# Editing a minibinder against a DUF433 protein

The target is a DUF433 domain-containing protein from the Telluria group.

Target sequence: MIQMAPDILGGMPVFKGTLVPVKRLFDYLLSGKTTARFVNDYPLVSRATAANVLQNDATLFYEDISNALEPMTHV

Starting binder sequence: SSVPPDYVRDRATLGKIVMKYAEKYKKSGSKKVIREFIRELRKLLKKAKSPIIKAIIRKVIKTLIKAAAQ

All structures and changes in binding described here are predictions, not measurements.

## Ile34 to Arg, Phe37 to Tyr, Ala67 to Leu, Gln70 to His

How does this candidate compare with the starting binder?

Predicted affinity falls sharply, and the edits are dropped. In the binder's second helix, Ile34 and Phe37 both rest on target Met72, and Phe37 also meets Leu69. Adding a charge and a hydroxyl may spoil this greasy patch, though no reliable complex emerges to show it.

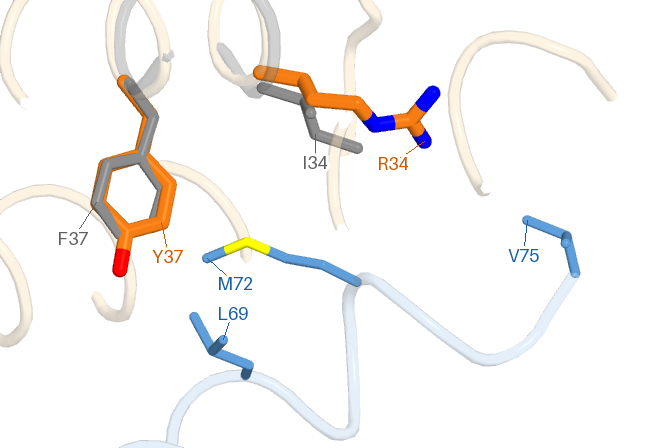
Phe37 to Tyr and Ile34 to Arg, overlaid on the earlier pose near target Leu69, Met72 and Val75, with old side chains gray, new ones orange and target residues blue. Here and below, any dashes link polar atoms that lie close in one sampled model; the text goes by what most predictions agree on, which may be fewer bonds.

## Gly15 to Tyr, Lys16 to Val, Met19 to Val, Lys59 to Met

What do these edits do to predicted affinity?

It drops steeply, and the binder's placement becomes uncertain. Gly15, in the first helix, only grazes target Ile8 and Phe61, while binder Met19 lies against that isoleucine. A tyrosine ring may be too bulky here, and valine may lack methionine's reach.

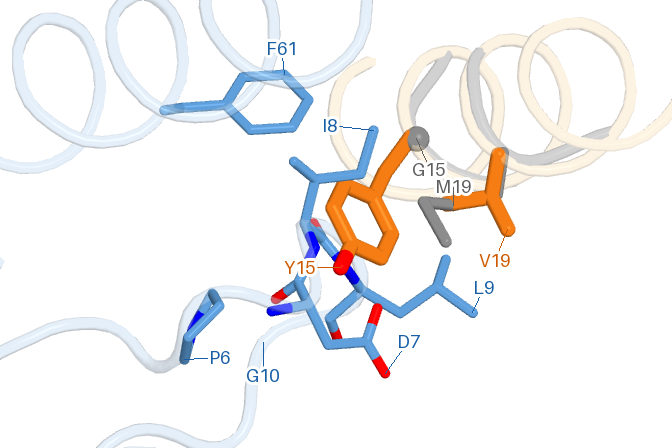
Gly15 to Tyr and Met19 to Val, overlaid on the earlier pose near target Ile8 and Phe61.

## Ala22 to Ser, Tyr25 to Ile, Lys59 to Arg, Val60 to Leu

Where does this candidate rank?

Far lower than the start, with no dependable binding mode. Binder Tyr25 covers target Pro71 and Met72, and binder Val60 meets target Leu69. Isoleucine lacks a ring's broad face and leucine needs more room than valine, so either could upset the fit.

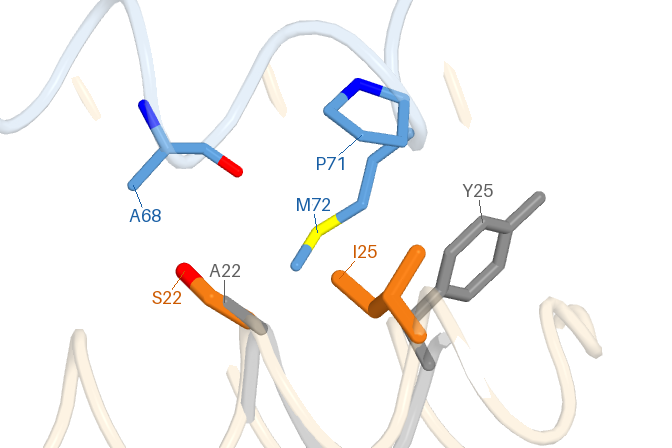
Tyr25 to Ile and Ala22 to Ser, overlaid on the earlier pose near target Ala68, Pro71 and Met72.

## Arg11 to Asn, Leu14 to Ile, Phe37 to Asp, Gln70 to Asp

How does this combination fare?

Predicted affinity falls a long way, and the complex is poorly defined. Binder Arg11 lies along target Phe26 and Phe61 and forms a salt bridge with Asp57, which short, neutral asparagine cannot replace. Aspartate at binder position 37 would also put a charge against hydrophobic target residues.

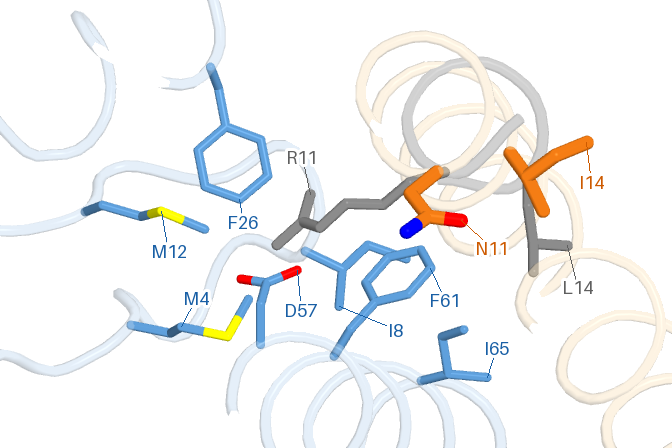
Arg11 to Asn and Leu14 to Ile, overlaid on the earlier pose near target Phe26, Asp57, Phe61 and Ile65.

## Pro5 to Gln, Arg9 to Lys, Glu23 to Lys, Lys59 to Arg

What happens to predicted affinity here?

It rises greatly, making this the best design so far, and all four edits carry forward. Binder Pro5 only brushes target Leu29, whereas Gln5 settles against it and hydrogen bonds to the backbone of target Lys33, something proline's side chain cannot do.

That is a plausible source of the gain, though it is not isolated. Binder Lys9 still skims target Leu30, Arg59 keeps the contact with target Tyr62, and binder Lys23 has no lasting partner on the target.

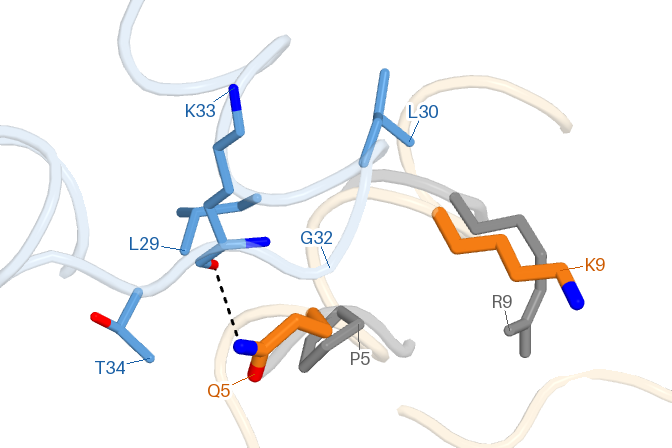
Pro5 to Gln and Arg9 to Lys near target Leu29, Leu30 and Lys33.

## Pro4 to Gln, Gln5 to Lys, Val18 to Phe, Met19 to Phe

How does this candidate compare with the best design so far?

It ranks much lower and cannot be placed reliably. The edits replace binder Pro4 and Gln5, both against target Leu29, putting the backbone hydrogen bond at risk. The new rings may also crowd target Ile65 and Leu9, the partners of binder Val18 and Met19.

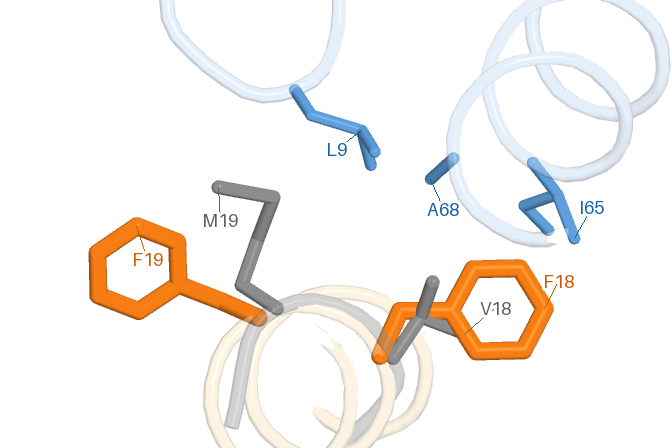
Val18 to Phe and Met19 to Phe, overlaid on the earlier pose near target Leu9, Ile65 and Ala68.

## Pro4 to Ile, Tyr7 to Glu, Arg11 to Gln, Leu64 to Val

Which way does predicted affinity move?

It falls heavily, and no clear pose remains. Binder Tyr7 hydrogen bonds to target Asp57 and the backbone of Ala58. Glutamate would bring a like charge toward Asp57 just as binder position 11 loses its salt bridge, a likely poor match.

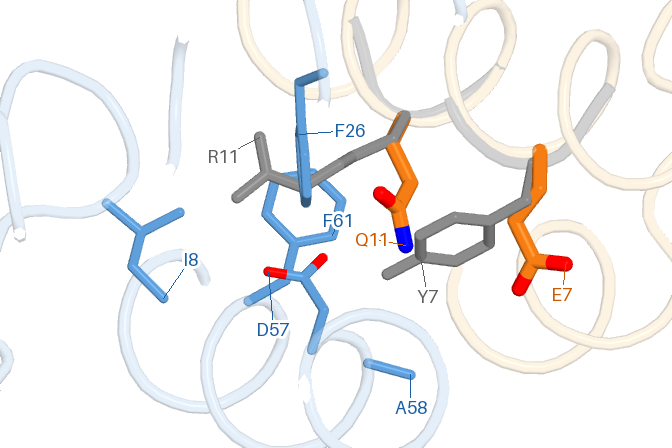
Arg11 to Gln and Tyr7 to Glu, overlaid on the earlier pose near target Asp57, Ala58 and Phe61.

## Lys9 to Gln, Ala22 to Glu, Arg59 to Glu, Leu64 to Phe

Where does this set leave the ranking?

About level with the best design so far, so it is not kept. Phe64, in the binder's third helix, spreads over target Leu69, Met72 and Thr73, and binder Gln9 closes on target Leu30. However, Glu59 hardly reaches target Tyr62, Tyr25 loses target Pro71, and binder Val18 takes over target Leu69 from Val60. Gains and losses may cancel.

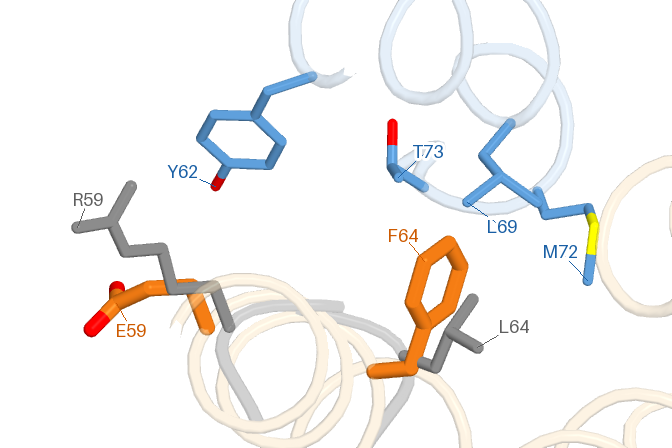
Leu64 to Phe and Arg59 to Glu near target Tyr62, Leu69, Met72 and Thr73.

## Ser2 to Asn, Val3 to Ser, Gly15 to Leu, Lys16 to Ala

How does the binder respond to these edits?

Predicted affinity rises, and this becomes the best design so far, with all four edits retained. Binder Leu15 rests on target Phe61, which glycine only grazes. Leucine may fill a hydrophobic gap and steady the helix, though the other edits, which make no steady target contact, could contribute.

Elsewhere, binder Thr63, Leu64 and Gln70 gain target Thr73, Met72 and Val75, respectively. Binder Leu14 loses target Ile65, and Arg11 stops packing against target Asp57 but keeps the salt bridge.

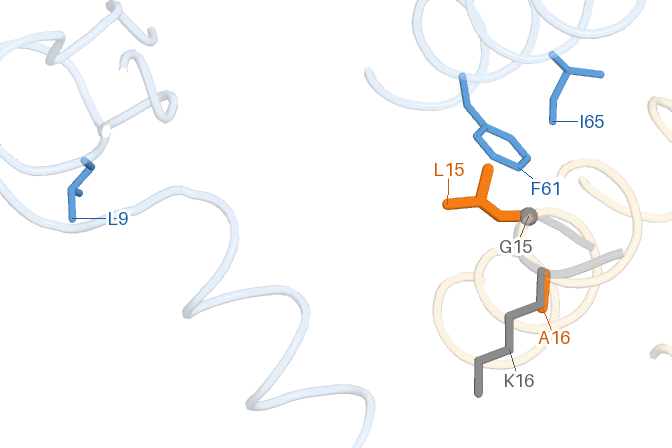
Gly15 to Leu and Lys16 to Ala near target Leu9, Phe61 and Ile65.

## Leu15 to Phe, Tyr25 to Phe, Val60 to Tyr, Gln70 to Leu

How does this candidate rank against the best design so far?

Far lower, with no trustworthy complex. Every edited residue touches the target. The biggest change in size is at binder Val60, where tyrosine may not fit beside target Leu69, and a ring at position 15 could likewise crowd target Phe61.

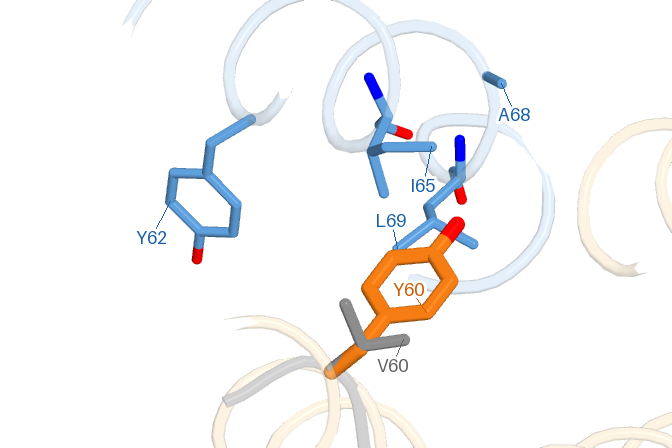
Val60 to Tyr, overlaid on the earlier pose near target Tyr62, Ile65 and Leu69.

## Tyr21 to Val, Ile52 to Val, Ile53 to Pro, Ile56 to Leu

What is the effect on predicted affinity?

It falls sharply, leaving the pose in doubt. Ile53 and Ile56, in the binder's third helix, sit against target Phe61 and Tyr62. Proline offers less reach and no backbone NH, so it may disturb both packing and helix.

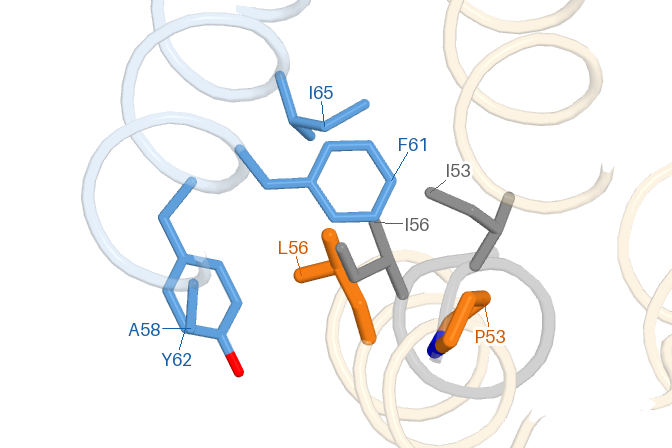
Ile56 to Leu and Ile53 to Pro near target Ala58, Phe61 and Tyr62.

## Arg11 to Trp, Leu15 to Phe, Ile53 to Thr, Arg59 to His

Where does this combination land?

It ranks much lower, and its docking is unreliable. Binder Arg11, Leu15 and Ile53 all meet target Phe61. Larger rings and a small polar threonine may fit poorly around it, and tryptophan cannot form the salt bridge with target Asp57.

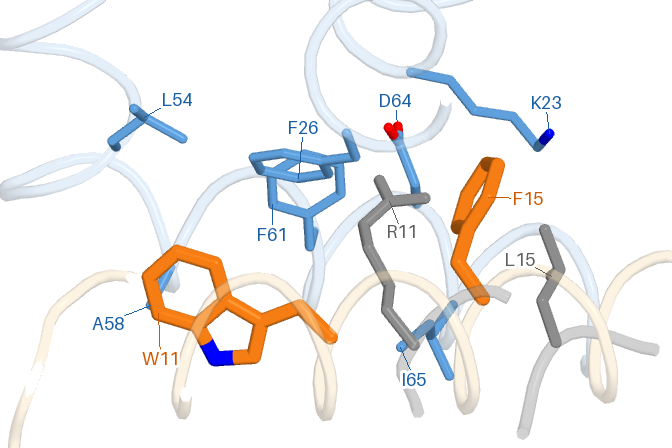
Arg11 to Trp and Leu15 to Phe near target Phe26, Ala58 and Phe61.

## Leu15 to Ile, Ala22 to Val, Phe37 to Gln, Gln70 to His

How do these edits fare?

Predicted affinity drops far, with no settled pose. Glutamine at binder position 37 removes the ring against target Leu69 and Met72. Isoleucine and valine branch close to the backbone, which may suit the first helix less well than leucine and alanine.

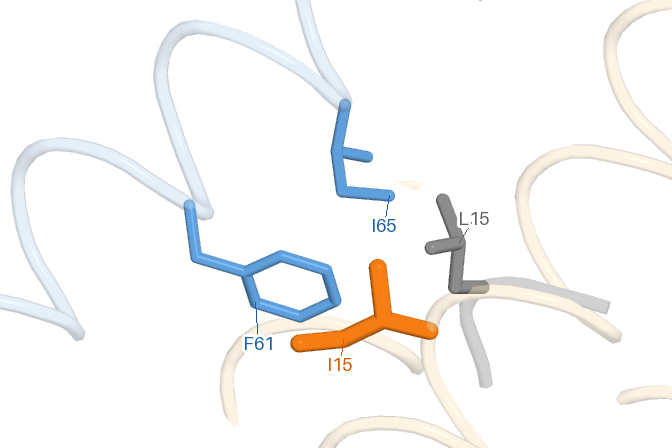
Leu15 to Ile, overlaid on the earlier pose near target Phe61 and Ile65.

## Arg11 to Met, Ile52 to Val, Ile56 to Val, Ala67 to Met

What becomes of the ranking?

The candidate ranks far lower, and its placement is unclear. Methionine mimics the greasy stem of binder Arg11 but has no charge for target Asp57. Shortening binder Ile56 may also loosen its hold on target Tyr62.

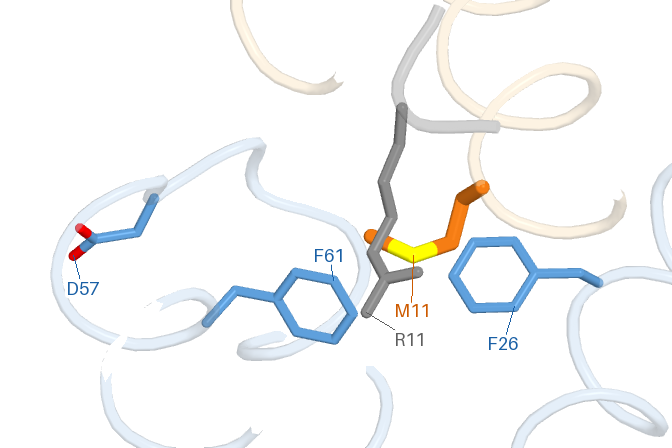
Arg11 to Met near target Phe26, Asp57 and Phe61.

## Gln5 to Trp, Leu15 to Phe, Tyr25 to Leu, Arg59 to Met

Does predicted affinity change?

It falls steeply, and no convincing complex forms. Tryptophan may not reproduce binder Gln5's hydrogen bond to the backbone of target Lys33, while Leu25 gives up the ring over target Pro71 and Met72. Phe15 appears in another losing candidate, though never alone.

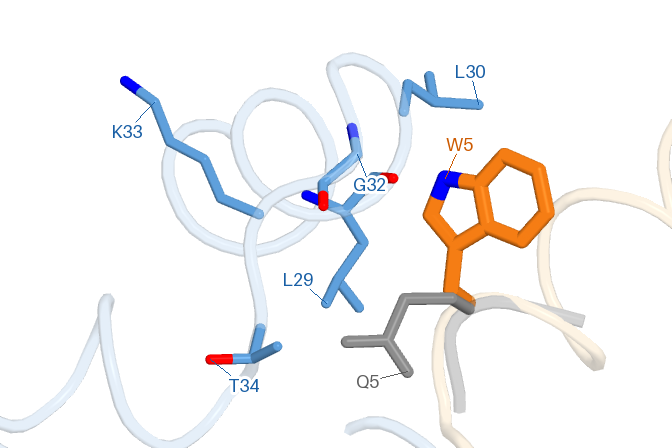
Gln5 to Trp near target Leu29, Leu30 and Lys33.

## Pro4 to Leu, Gln5 to Asn, Val8 to Met, Arg11 to Met

How does this candidate compare?

It ranks far below the best design so far, without a dependable pose. Binder Val8 nestles among target Phe26, Leu29 and Leu30, where methionine may be too long. Asn5 may fall short of the target's backbone, and Met11 forfeits the salt bridge.

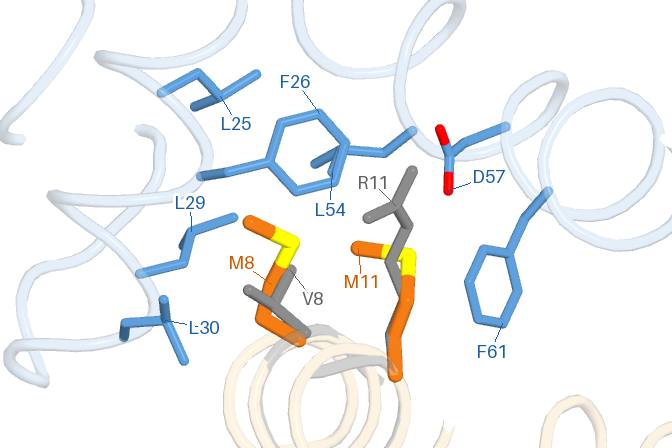
Val8 to Met and Arg11 to Met, overlaid on the earlier pose near target Phe26, Leu29, Leu30 and Asp57.

## Arg11 to Phe, Leu14 to Lys, Val18 to Tyr, Ala22 to Leu

What do these changes do to predicted affinity?

It falls greatly, and the binding mode is uncertain. Binder Phe11 cannot pair with the charge of target Asp57, Lys14 brings a charge to where leucine meets target Phe61, and Tyr18 may crowd target Ile65. Any could contribute.

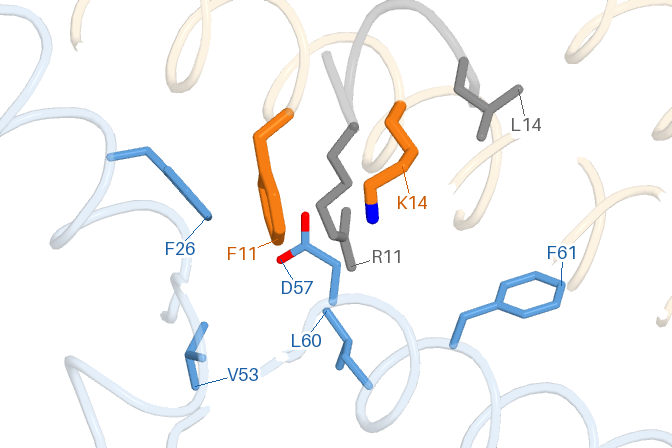
Arg11 to Phe and Leu14 to Lys near target Phe26, Asp57 and Phe61.

## The final design

The best design overall combines Pro5 to Gln, Arg9 to Lys, Glu23 to Lys and Lys59 to Arg with Ser2 to Asn, Val3 to Ser, Gly15 to Leu and Lys16 to Ala. It ranks far higher than the start, and its interface is predicted with confidence.

Final binder sequence: SNSPQDYVKDRATLLAIVMKYAKKYKKSGSKKVIREFIRELRKLLKKAKSPIIKAIIRRVIKTLIKAAAQ

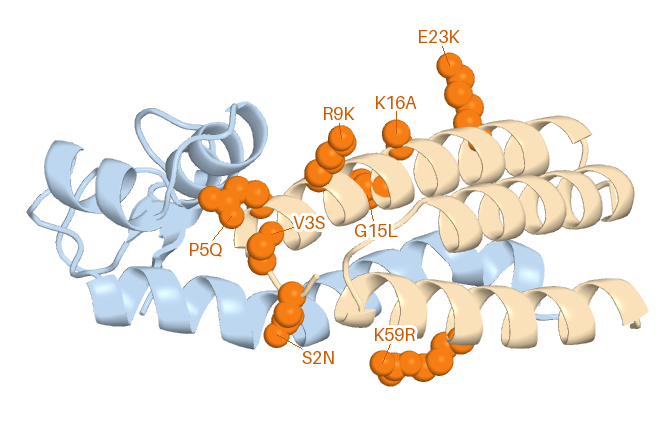
The whole final complex, with the target pale blue, the binder pale orange and side chains that differ from the start as orange spheres.

## What this target wants from a binder

The predictions favor a mostly hydrophobic interface with a few polar anchors, although grouped edits leave each position's role an inference. The anchors are binder Gln5, reaching the backbone of target Lys33, and binder Tyr7 and Arg11, engaging target Asp57. Every candidate that replaces Arg11 ranks far lower.

Aliphatic side chains supply much of the packing: binder Val8 against target Phe26, Leu29 and Leu30; Leu14, Leu15 and Ile53 around target Phe61; Val18 on target Ile65; Ile56 on target Tyr62; and Val60 on target Leu69. Target Met72 is covered by the binder's Tyr25 and Phe37 rings, with Ile34 and Leu64 alongside.

The predictions argue against losing the anchors, putting polar groups at binder positions 14, 34, 37 or 53, or placing aromatic rings at 15, 18 or 60.